Interviewer: The target is a DUF1905 domain-containing protein: MAQKIIAKIRTKLQIGTGKGAWTYIVWDGVADAFGTRQPVKVRGKIDGQLFENSFLPVKDGTHLLGVNAKTRKAIKKEAGDEVSVEIYERI

The starting binder is a nanobody: EVQLVESGGGVVQPGRSLRLSCAASGFTISDYQMHWVRQAPGKGLEWIGNINSKGNTNYNPSLKSLVTISRDDSTNTLYLQMNSLRAEDTAIYYCARNSDPGDDDGIDFSSWGKGTLVTVSS

A model of the two together, with the target as the first chain:
């Protein structure tokens, strides 16, 4: 049975400043997809790699989603690279 | 029992600085990713930043030059330093803990306090 996809996002990985800075994506679709501007923990795939993490609200309808080092190593991508994100469910 | 108690809020003038505290009990603060979030009147939650178990911090890009998160492991206390306060910083400020220990787990605010009110007004 095919997995239901709530959202597809194609965007570039971004990175903060400083040592240990997160690599993340930014998405403005959380409110439309989930009916909330609160933090939303999700399960999905990024470039085919399974992940779980939270969209964190950062301003007016925009959220960021961290992409940890383990995931970046698995997909062989880093800040500046484009990724395809599929969101399956809120958990 | 896990508890988080925020303090240090109050009425402050614009342009001033303020340090908020979050006293943690029932767990060791350095084992978890810890966060500060805030909620301005009539608005949704806004994530301010975090500190992970290794002491590395990450910040909301729109706030990064104005805030600093730190912790004191010997007193099991998390801090938020806020500088150059503006009227738009008026909010209830909450500290929150991830559900599970570790640095790379997903972000899930399983415990948070009742908050501390900061009012920036002349």
């Amino acid at each position: 049975m095919a997995q239901k996809i709530i959202a597809k996002i194609r965007t570039k990985l971004q990175i903060g400043t400083g040592k240990g800075a997160w690599t993340y994506i930014v998405w403005d679709g959380v409110a439309d997809a989930f009916g909330t501007r609160q933090p939303v923990k999700v399960r999905g795939k990024i470039d085919g790699q399974l992940f779980e993490n939270s969209f964190l609200p950062v301003k007016d309808g925009t959220h960021l989603l961290g992409v940890n080092a383990k995931t970046r190593k698995a997909i062989k991508k880093e800040a500046g690279d484009e990724v395809s994100v599929e969101i399956y469910e809120r958990i | 029992e896990v508890q988080l108690v925020e303090s240090g809020g109050g009425v402050v003038q614009p342009g001033r600085s303020l340090r908020l505290s979050c006293a943690a009990s029932g767990f060791t603060i350095s084992d978890y990713q810890m966060h500060w979030v805030r909620q301005a009147p009539g608005k949704g939650l806004e994530w301010i930043g975090n500190i992970n178990s290794k002491g590395n911090t990450n910040y909301n890009p729109s706030l990064k030059s104005l805030v600093t998160i730190s912790r004191d492991d010997s007193t099991n206390t998390l801090y938020l330093q806020m500088n150059s306060l503006r009227a738009e910083d008026t909010a209830i400020y909450y500290c929150a803990r991830n559900s599970d220990p570790g640095d790379d787990d997903g972000i899930d605010f399983s415990s948070w306090g009742k908050g501390t009110l900061v009012t920036v007004s002349s």

Where do they meet?

Designer: On several target strands and neighbouring loops. With each chain numbered sequentially, not by antibody convention, the binder's framework residue W47 rests on target W22 and L56 and pairs its backbone with P57. Binder L45 meets target Q38 and P39, while binder E46 and N60 meet V58. CDR2 covers target G20 through W22, and CDR3 reaches W22, P39, K41, N53, S54 and L56. All structures and outcomes here are computed predictions, with no assay behind them.

Interviewer: Each edit is made to the binder's parent sequence, meaning the best design so far. N58 lies against target A21 and W22 and hydrogen-bonds to the W22 backbone. Is binding up, down or flat after N58->L?

Designer: Predicted binding is far down, and the design has no reliable placement on the target. Leucine is close to asparagine in size, but its side chain cannot hydrogen-bond, which probably matters here.

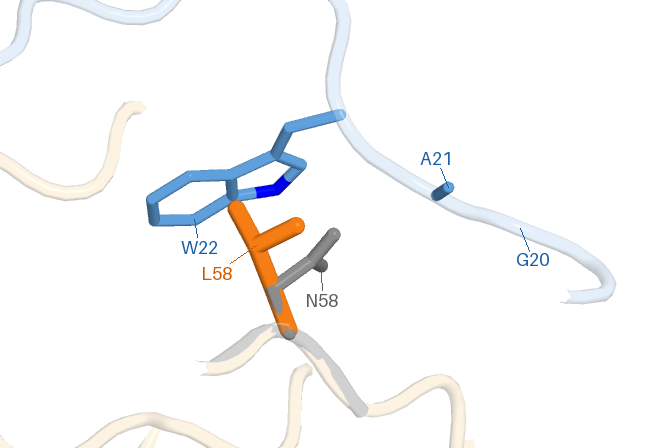
N58->L overlaid on the parent's pose near target G20, A21 and W22, with the old side chain gray, the new one orange and target residues blue. Each close-up shows one of several predicted models, with close polar atoms joined by dashes; the text follows the consensus of the predictions, so the two can differ.

Interviewer: Q33, in CDR1, only grazes target W22. Would I regret ordering Q33->I?

Designer: Probably; predicted binding gets worse, and the pose becomes uncertain. So faint a contact does little to explain the loss.

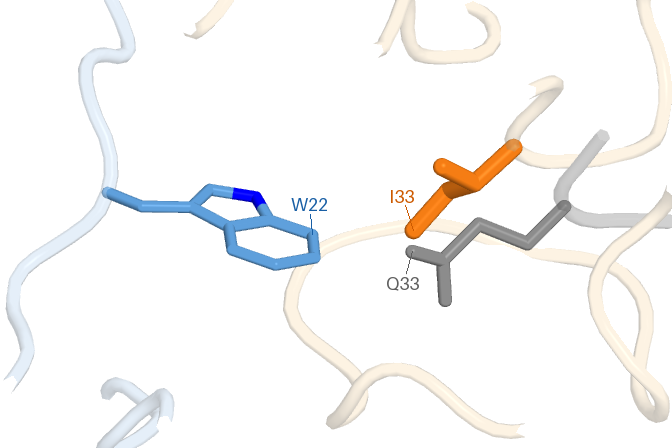
Q33->I beside target W22.

Interviewer: N58->I replaces the asparagine bonded to target W22, and D105->R changes a CDR3 residue that brushes target N53. Does the pair improve the binder?

Designer: It appears not; modelled binding worsens greatly, with no dependable pose. Losing the hydrogen bond is a plausible cause, but the charge reversal could also contribute.

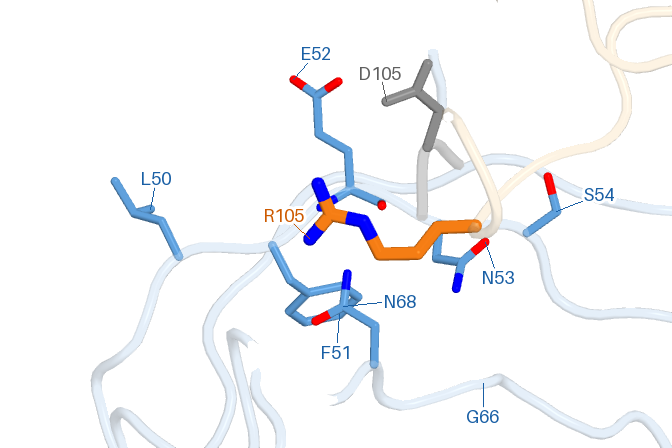
D105->R overlaid on the parent's pose near target E52, N53, S54 and N68.

Interviewer: N58->M puts a flexible side chain where asparagine meets target A21 and W22. Does the design bind more or less avidly?

Designer: Less avidly, by prediction, and its placement is unclear. Flexibility apparently cannot make up for the missing amide.

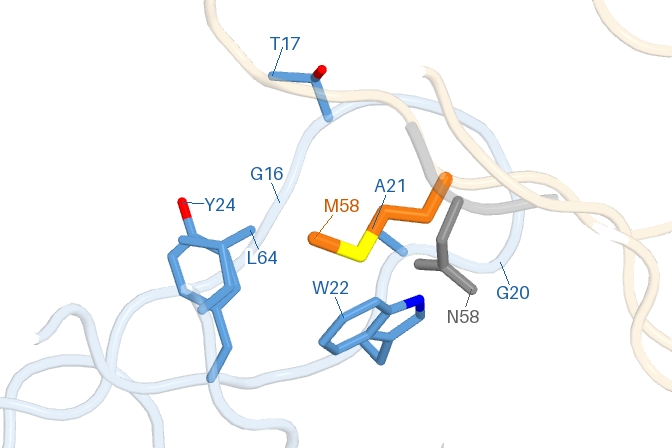
N58->M among target T17, G20, A21, W22 and Y24.

Interviewer: At that same contact, does the compact, branched N58->V raise, lower or preserve binding?

Designer: It lowers predicted binding, leaving no trustworthy contacts to inspect. Valine likewise offers the target backbone no polar partner, which may be why.

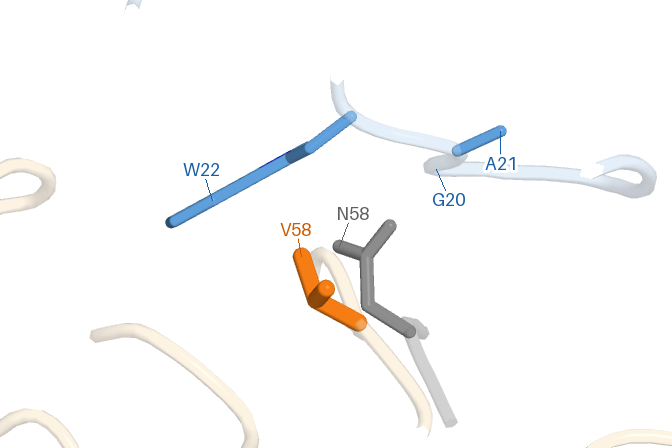
N58->V beside target G20, A21 and W22.

Interviewer: D104, in CDR3, has no consistent contact with the target. Up, down or flat after D104->Q?

Designer: About flat in the prediction, so the parent sequence stays. Q104 finds no lasting partner either, suggesting the charge matters little in this design. Elsewhere, binder P61 gains contact with target Y24 and V58, and binder S62 bonds to the V58 backbone, without evident benefit.

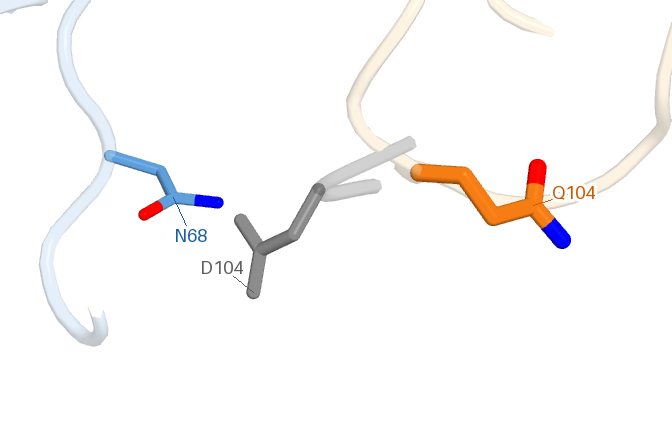
D104->Q near target N68.

Interviewer: I107 nestles against target W22, S54 and L56, with backbone hydrogen bonds to N53 and S54. Would I regret ordering I107->L together with N58->H, at the asparagine bonded to target W22?

Designer: Probably; computed binding weakens and the pose is unresolved. Leucine branches differently and histidine is bulkier than asparagine, so either might fit poorly.

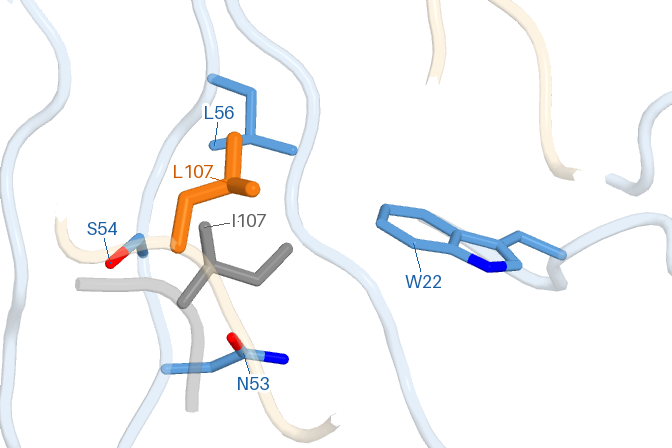
I107->L with target W22, N53, S54 and L56.

Interviewer: N58->Q keeps the amide that bonds to the target's W22 backbone. Is the binder improved?

Designer: It appears not; predicted binding worsens, without a convincing pose. Glutamine is one carbon longer, so the site seems to need the amide at asparagine's particular reach.

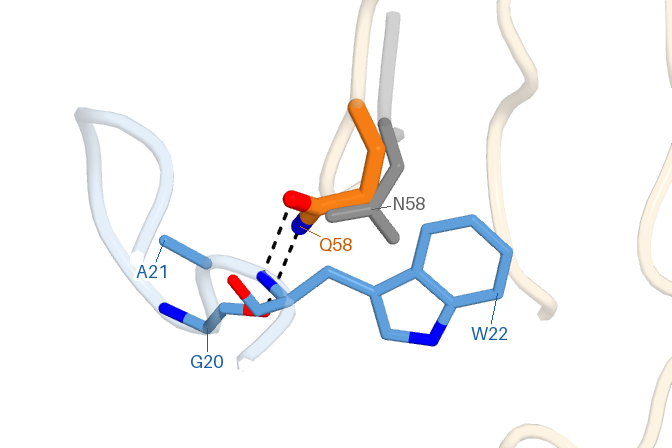
N58->Q beside target G20, A21 and W22.

Interviewer: Q33 and D105 lightly touch target W22 and N53, respectively. After Q33->F with D105->T, is binding more or less avid?

Designer: Less avid, the prediction suggests, and the binder's position is in doubt. Aromatic bulk or the lost charge could be responsible; this design cannot separate them.

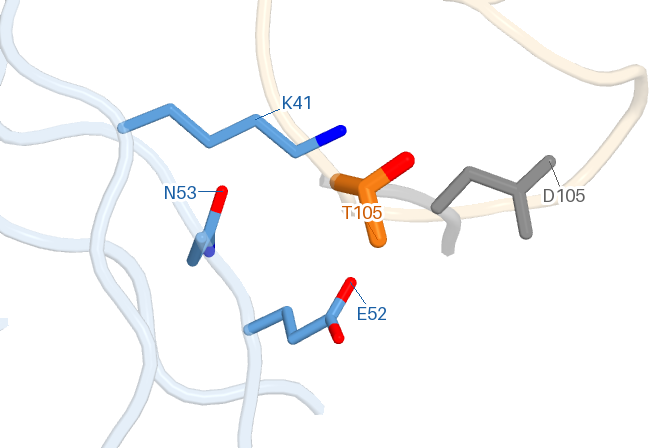
D105->T near target K41, E52 and N53.

Interviewer: N50, in CDR2, leans on target W22, while D105 skims target N53. Does N50->G with D105->N raise, lower or preserve binding?

Designer: It sharply lowers modelled binding, and no clear pose emerges. Glycine may remove support for the target's tryptophan and loosen CDR2, though D105->N could share the blame.

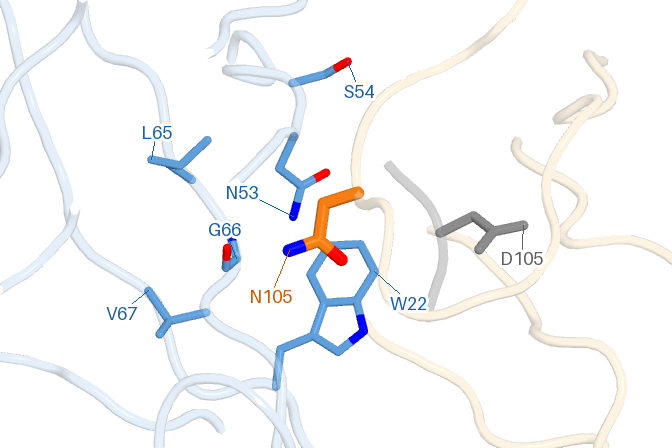
D105->N overlaid on the parent's pose near target W22, N53, S54 and G66.

Interviewer: Take Q33->V alone, at that glancing contact with target W22. Up, down or flat?

Designer: Far down by prediction, with an unreliable pose. Valine and isoleucine both branch next to the backbone and might disturb the binder's local shape, but the contacts do not establish that.

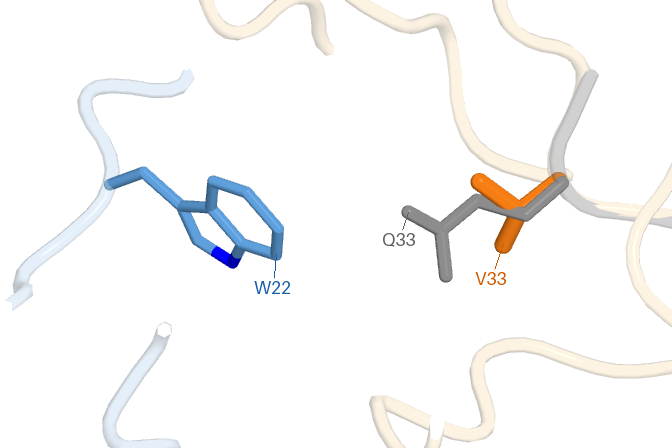
Q33->V beside target W22.

Interviewer: F109, in CDR3, sits against target P39. Would I regret ordering F109->W?

Designer: Not really; expected binding is about unchanged, and the edit is not kept. W109 still meets target P39, so there seems to be room for a larger ring but no reward for it.

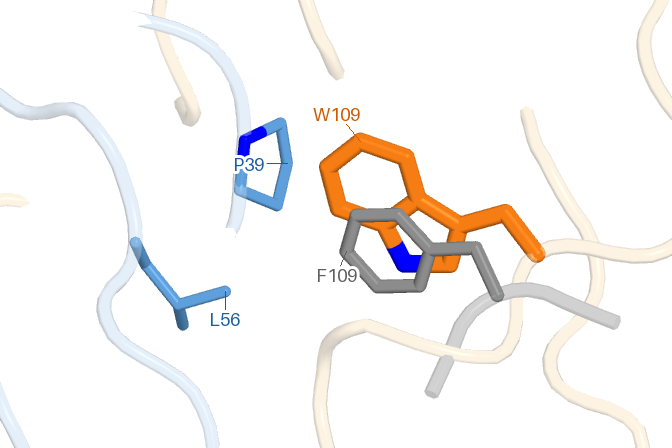
F109->W with target P39 and L56.

Interviewer: G106, also in CDR3, just reaches target E52 and N53. Is the binder improved by G106->S?

Designer: It appears so; predicted binding improves, and this becomes the parent sequence. S106 touches the same residues just as lightly. Elsewhere, the binder's L45 backbone bonds to target Q38, and binder P61 and S62 engage target V58. Serine may steady the loop, being less flexible than glycine. The V58 contacts alone are a doubtful explanation, since they also appear with D104->Q.

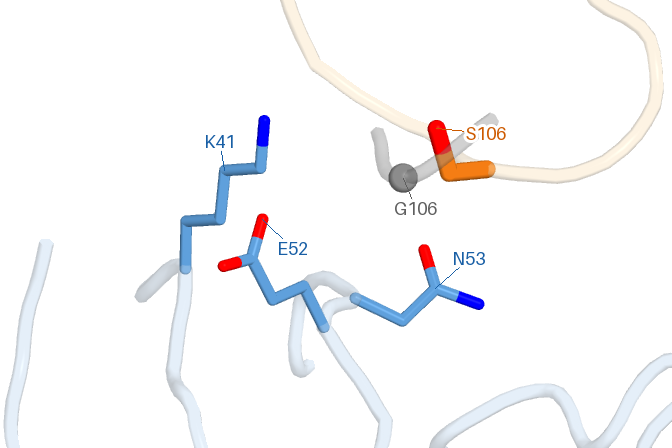
G106->S near target K41, E52 and N53.

Interviewer: In this parent sequence, F109 rests on both target P39 and L56. More or less avid after F109->H?

Designer: Much less avid, as modelled. H109 makes no persistent contact, and hydrogen bonds from binder N58 and S62 to the backbones of target G20 and V58 disappear. Histidine is probably too polar for this greasy patch.

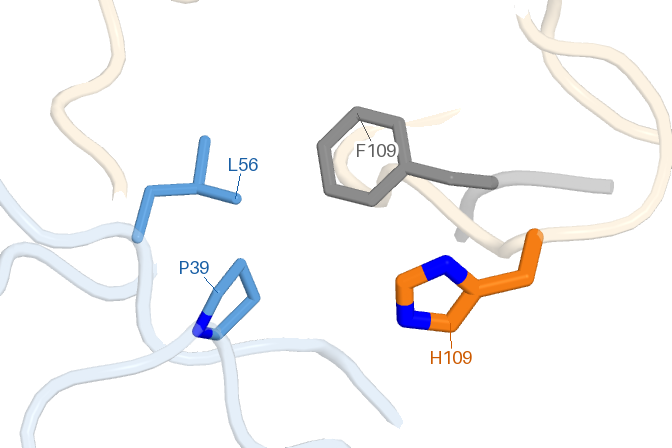
F109->H with target P39 and L56.

Interviewer: I107 still lies against target W22, S54 and L56. Does I107->S raise, lower or preserve binding?

Designer: It lowers predicted binding severely, leaving the pose undefined. Serine could make the same backbone bonds, so the likely loss is the nonpolar bulk that seats the loop.

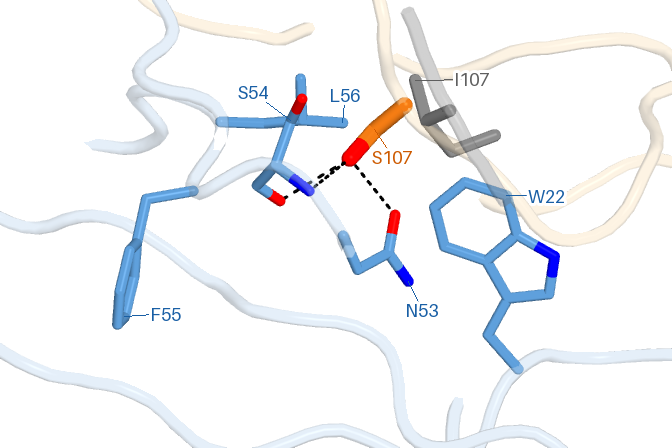
I107->S among target W22, N53, S54, F55 and L56.

Interviewer: Q33 grazes target W22, and D100, in CDR3, has no regular target partner. Up, down or flat after Q33->P with D100->E?

Designer: Far up in the prediction, and both join G106->S in the parent sequence. Neither new residue holds a target contact, and binder L45 loses its backbone bond to target Q38, so contacts do not explain the gain. Proline might fix a useful backbone shape, or glutamate might adjust CDR3; neither can be credited alone.

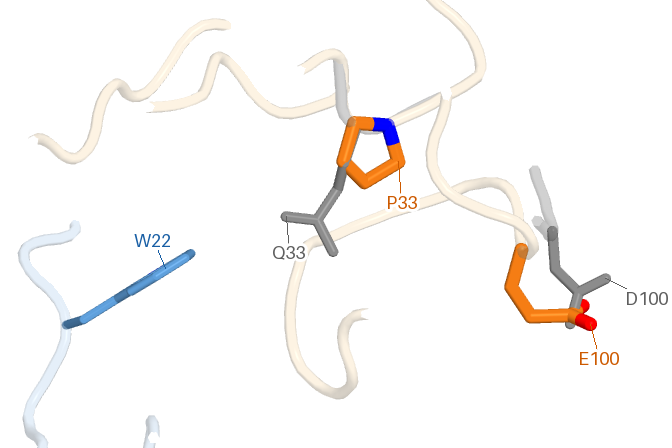
Q33->P and D100->E with target W22.

Interviewer: F109 continues to cover target P39 and L56. Would I regret ordering F109->I?

Designer: No, it improves predicted binding and is carried forward. I109 only brushes those two residues, while binder W47 gains packing against target P57. A smaller side chain that remains nonpolar may let the neighbouring framework settle closer.

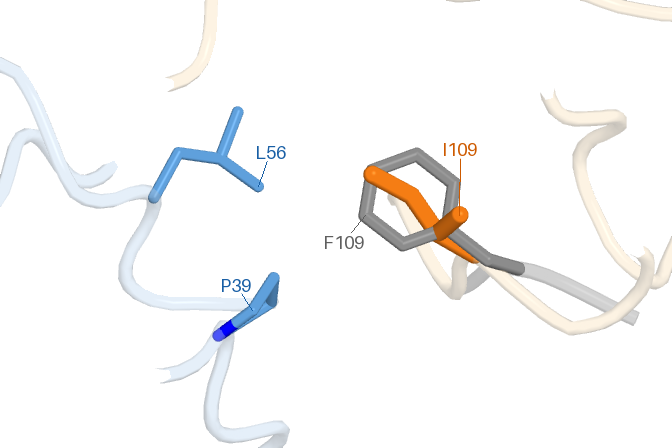
F109->I with target P39 and L56.

Interviewer: D105 now rests against target N68 and makes a backbone hydrogen bond to it. Is the binder improved by D105->Y?

Designer: It appears not; computed binding is far worse. Y105 spreads over target W22, G66, V67 and N68, with a backbone bond to N53. However, binder D104 loses its hydrogen bond and packing with target W22, and binder S106 loses its bond to the target's E52 backbone. The ring seems to gain contacts at its neighbours' expense.

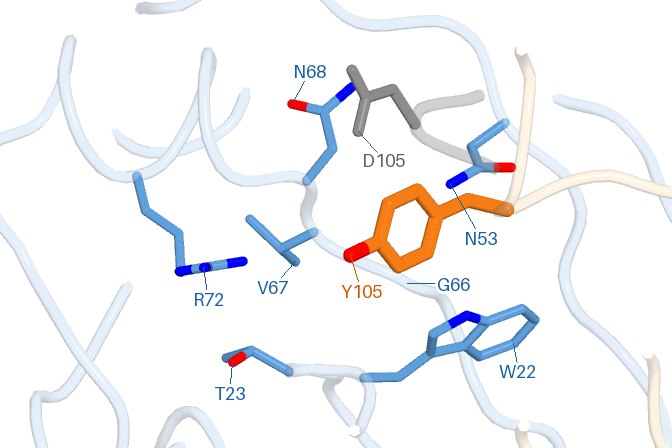
D105->Y, with the parent overlaid on the new pose, near target W22, N53, G66, V67 and N68.

Interviewer: Which design comes out best overall?

Designer: The one carrying Q33->P, D100->E, G106->S and F109->I. It has a confidently modelled interface and is predicted to bind far better than the start: EVQLVESGGGVVQPGRSLRLSCAASGFTISDYPMHWVRQAPGKGLEWIGNINSKGNTNYNPSLKSLVTISRDDSTNTLYLQMNSLRAEDTAIYYCARNSEPGDDDSIDISSWGKGTLVTVSS

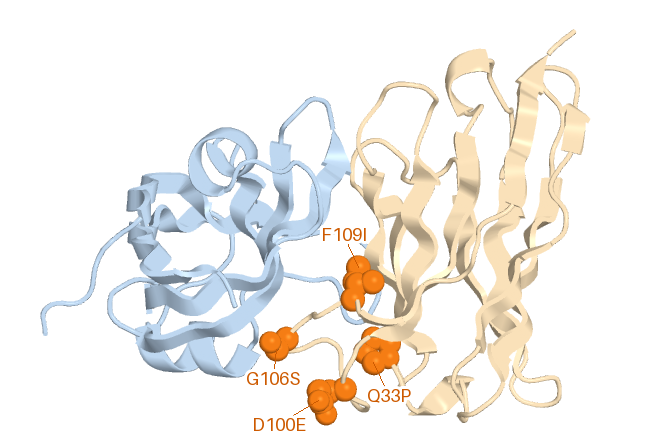
The whole final complex, with the target pale blue, the binder pale orange and side chains that differ from the start as orange spheres.

Interviewer: What does this target want from a binder?

Designer: The predictions favor surrounding target W22 and hydrogen-bonding to exposed target backbone. On the binder, that means asparagine at 58, reaching the backbones of target G20 and W22, and isoleucine at 107, against target W22, S54 and L56. Binder W47, N50 and D104 also flank that tryptophan. Binder N60 bonds to the target's V58 backbone, and binder D108 forms a salt bridge with target K41, although no edit tests W47, N60 or D108.

Around that core, they favor serine at binder position 106, a nonpolar side chain at 109, preferably isoleucine, and proline at 33 together with glutamate at 100. They disfavor replacing N58, even with glutamine, as well as polar substitutes at 107 or 109, valine or isoleucine at 33, and tyrosine at 105, however many target residues its ring can reach.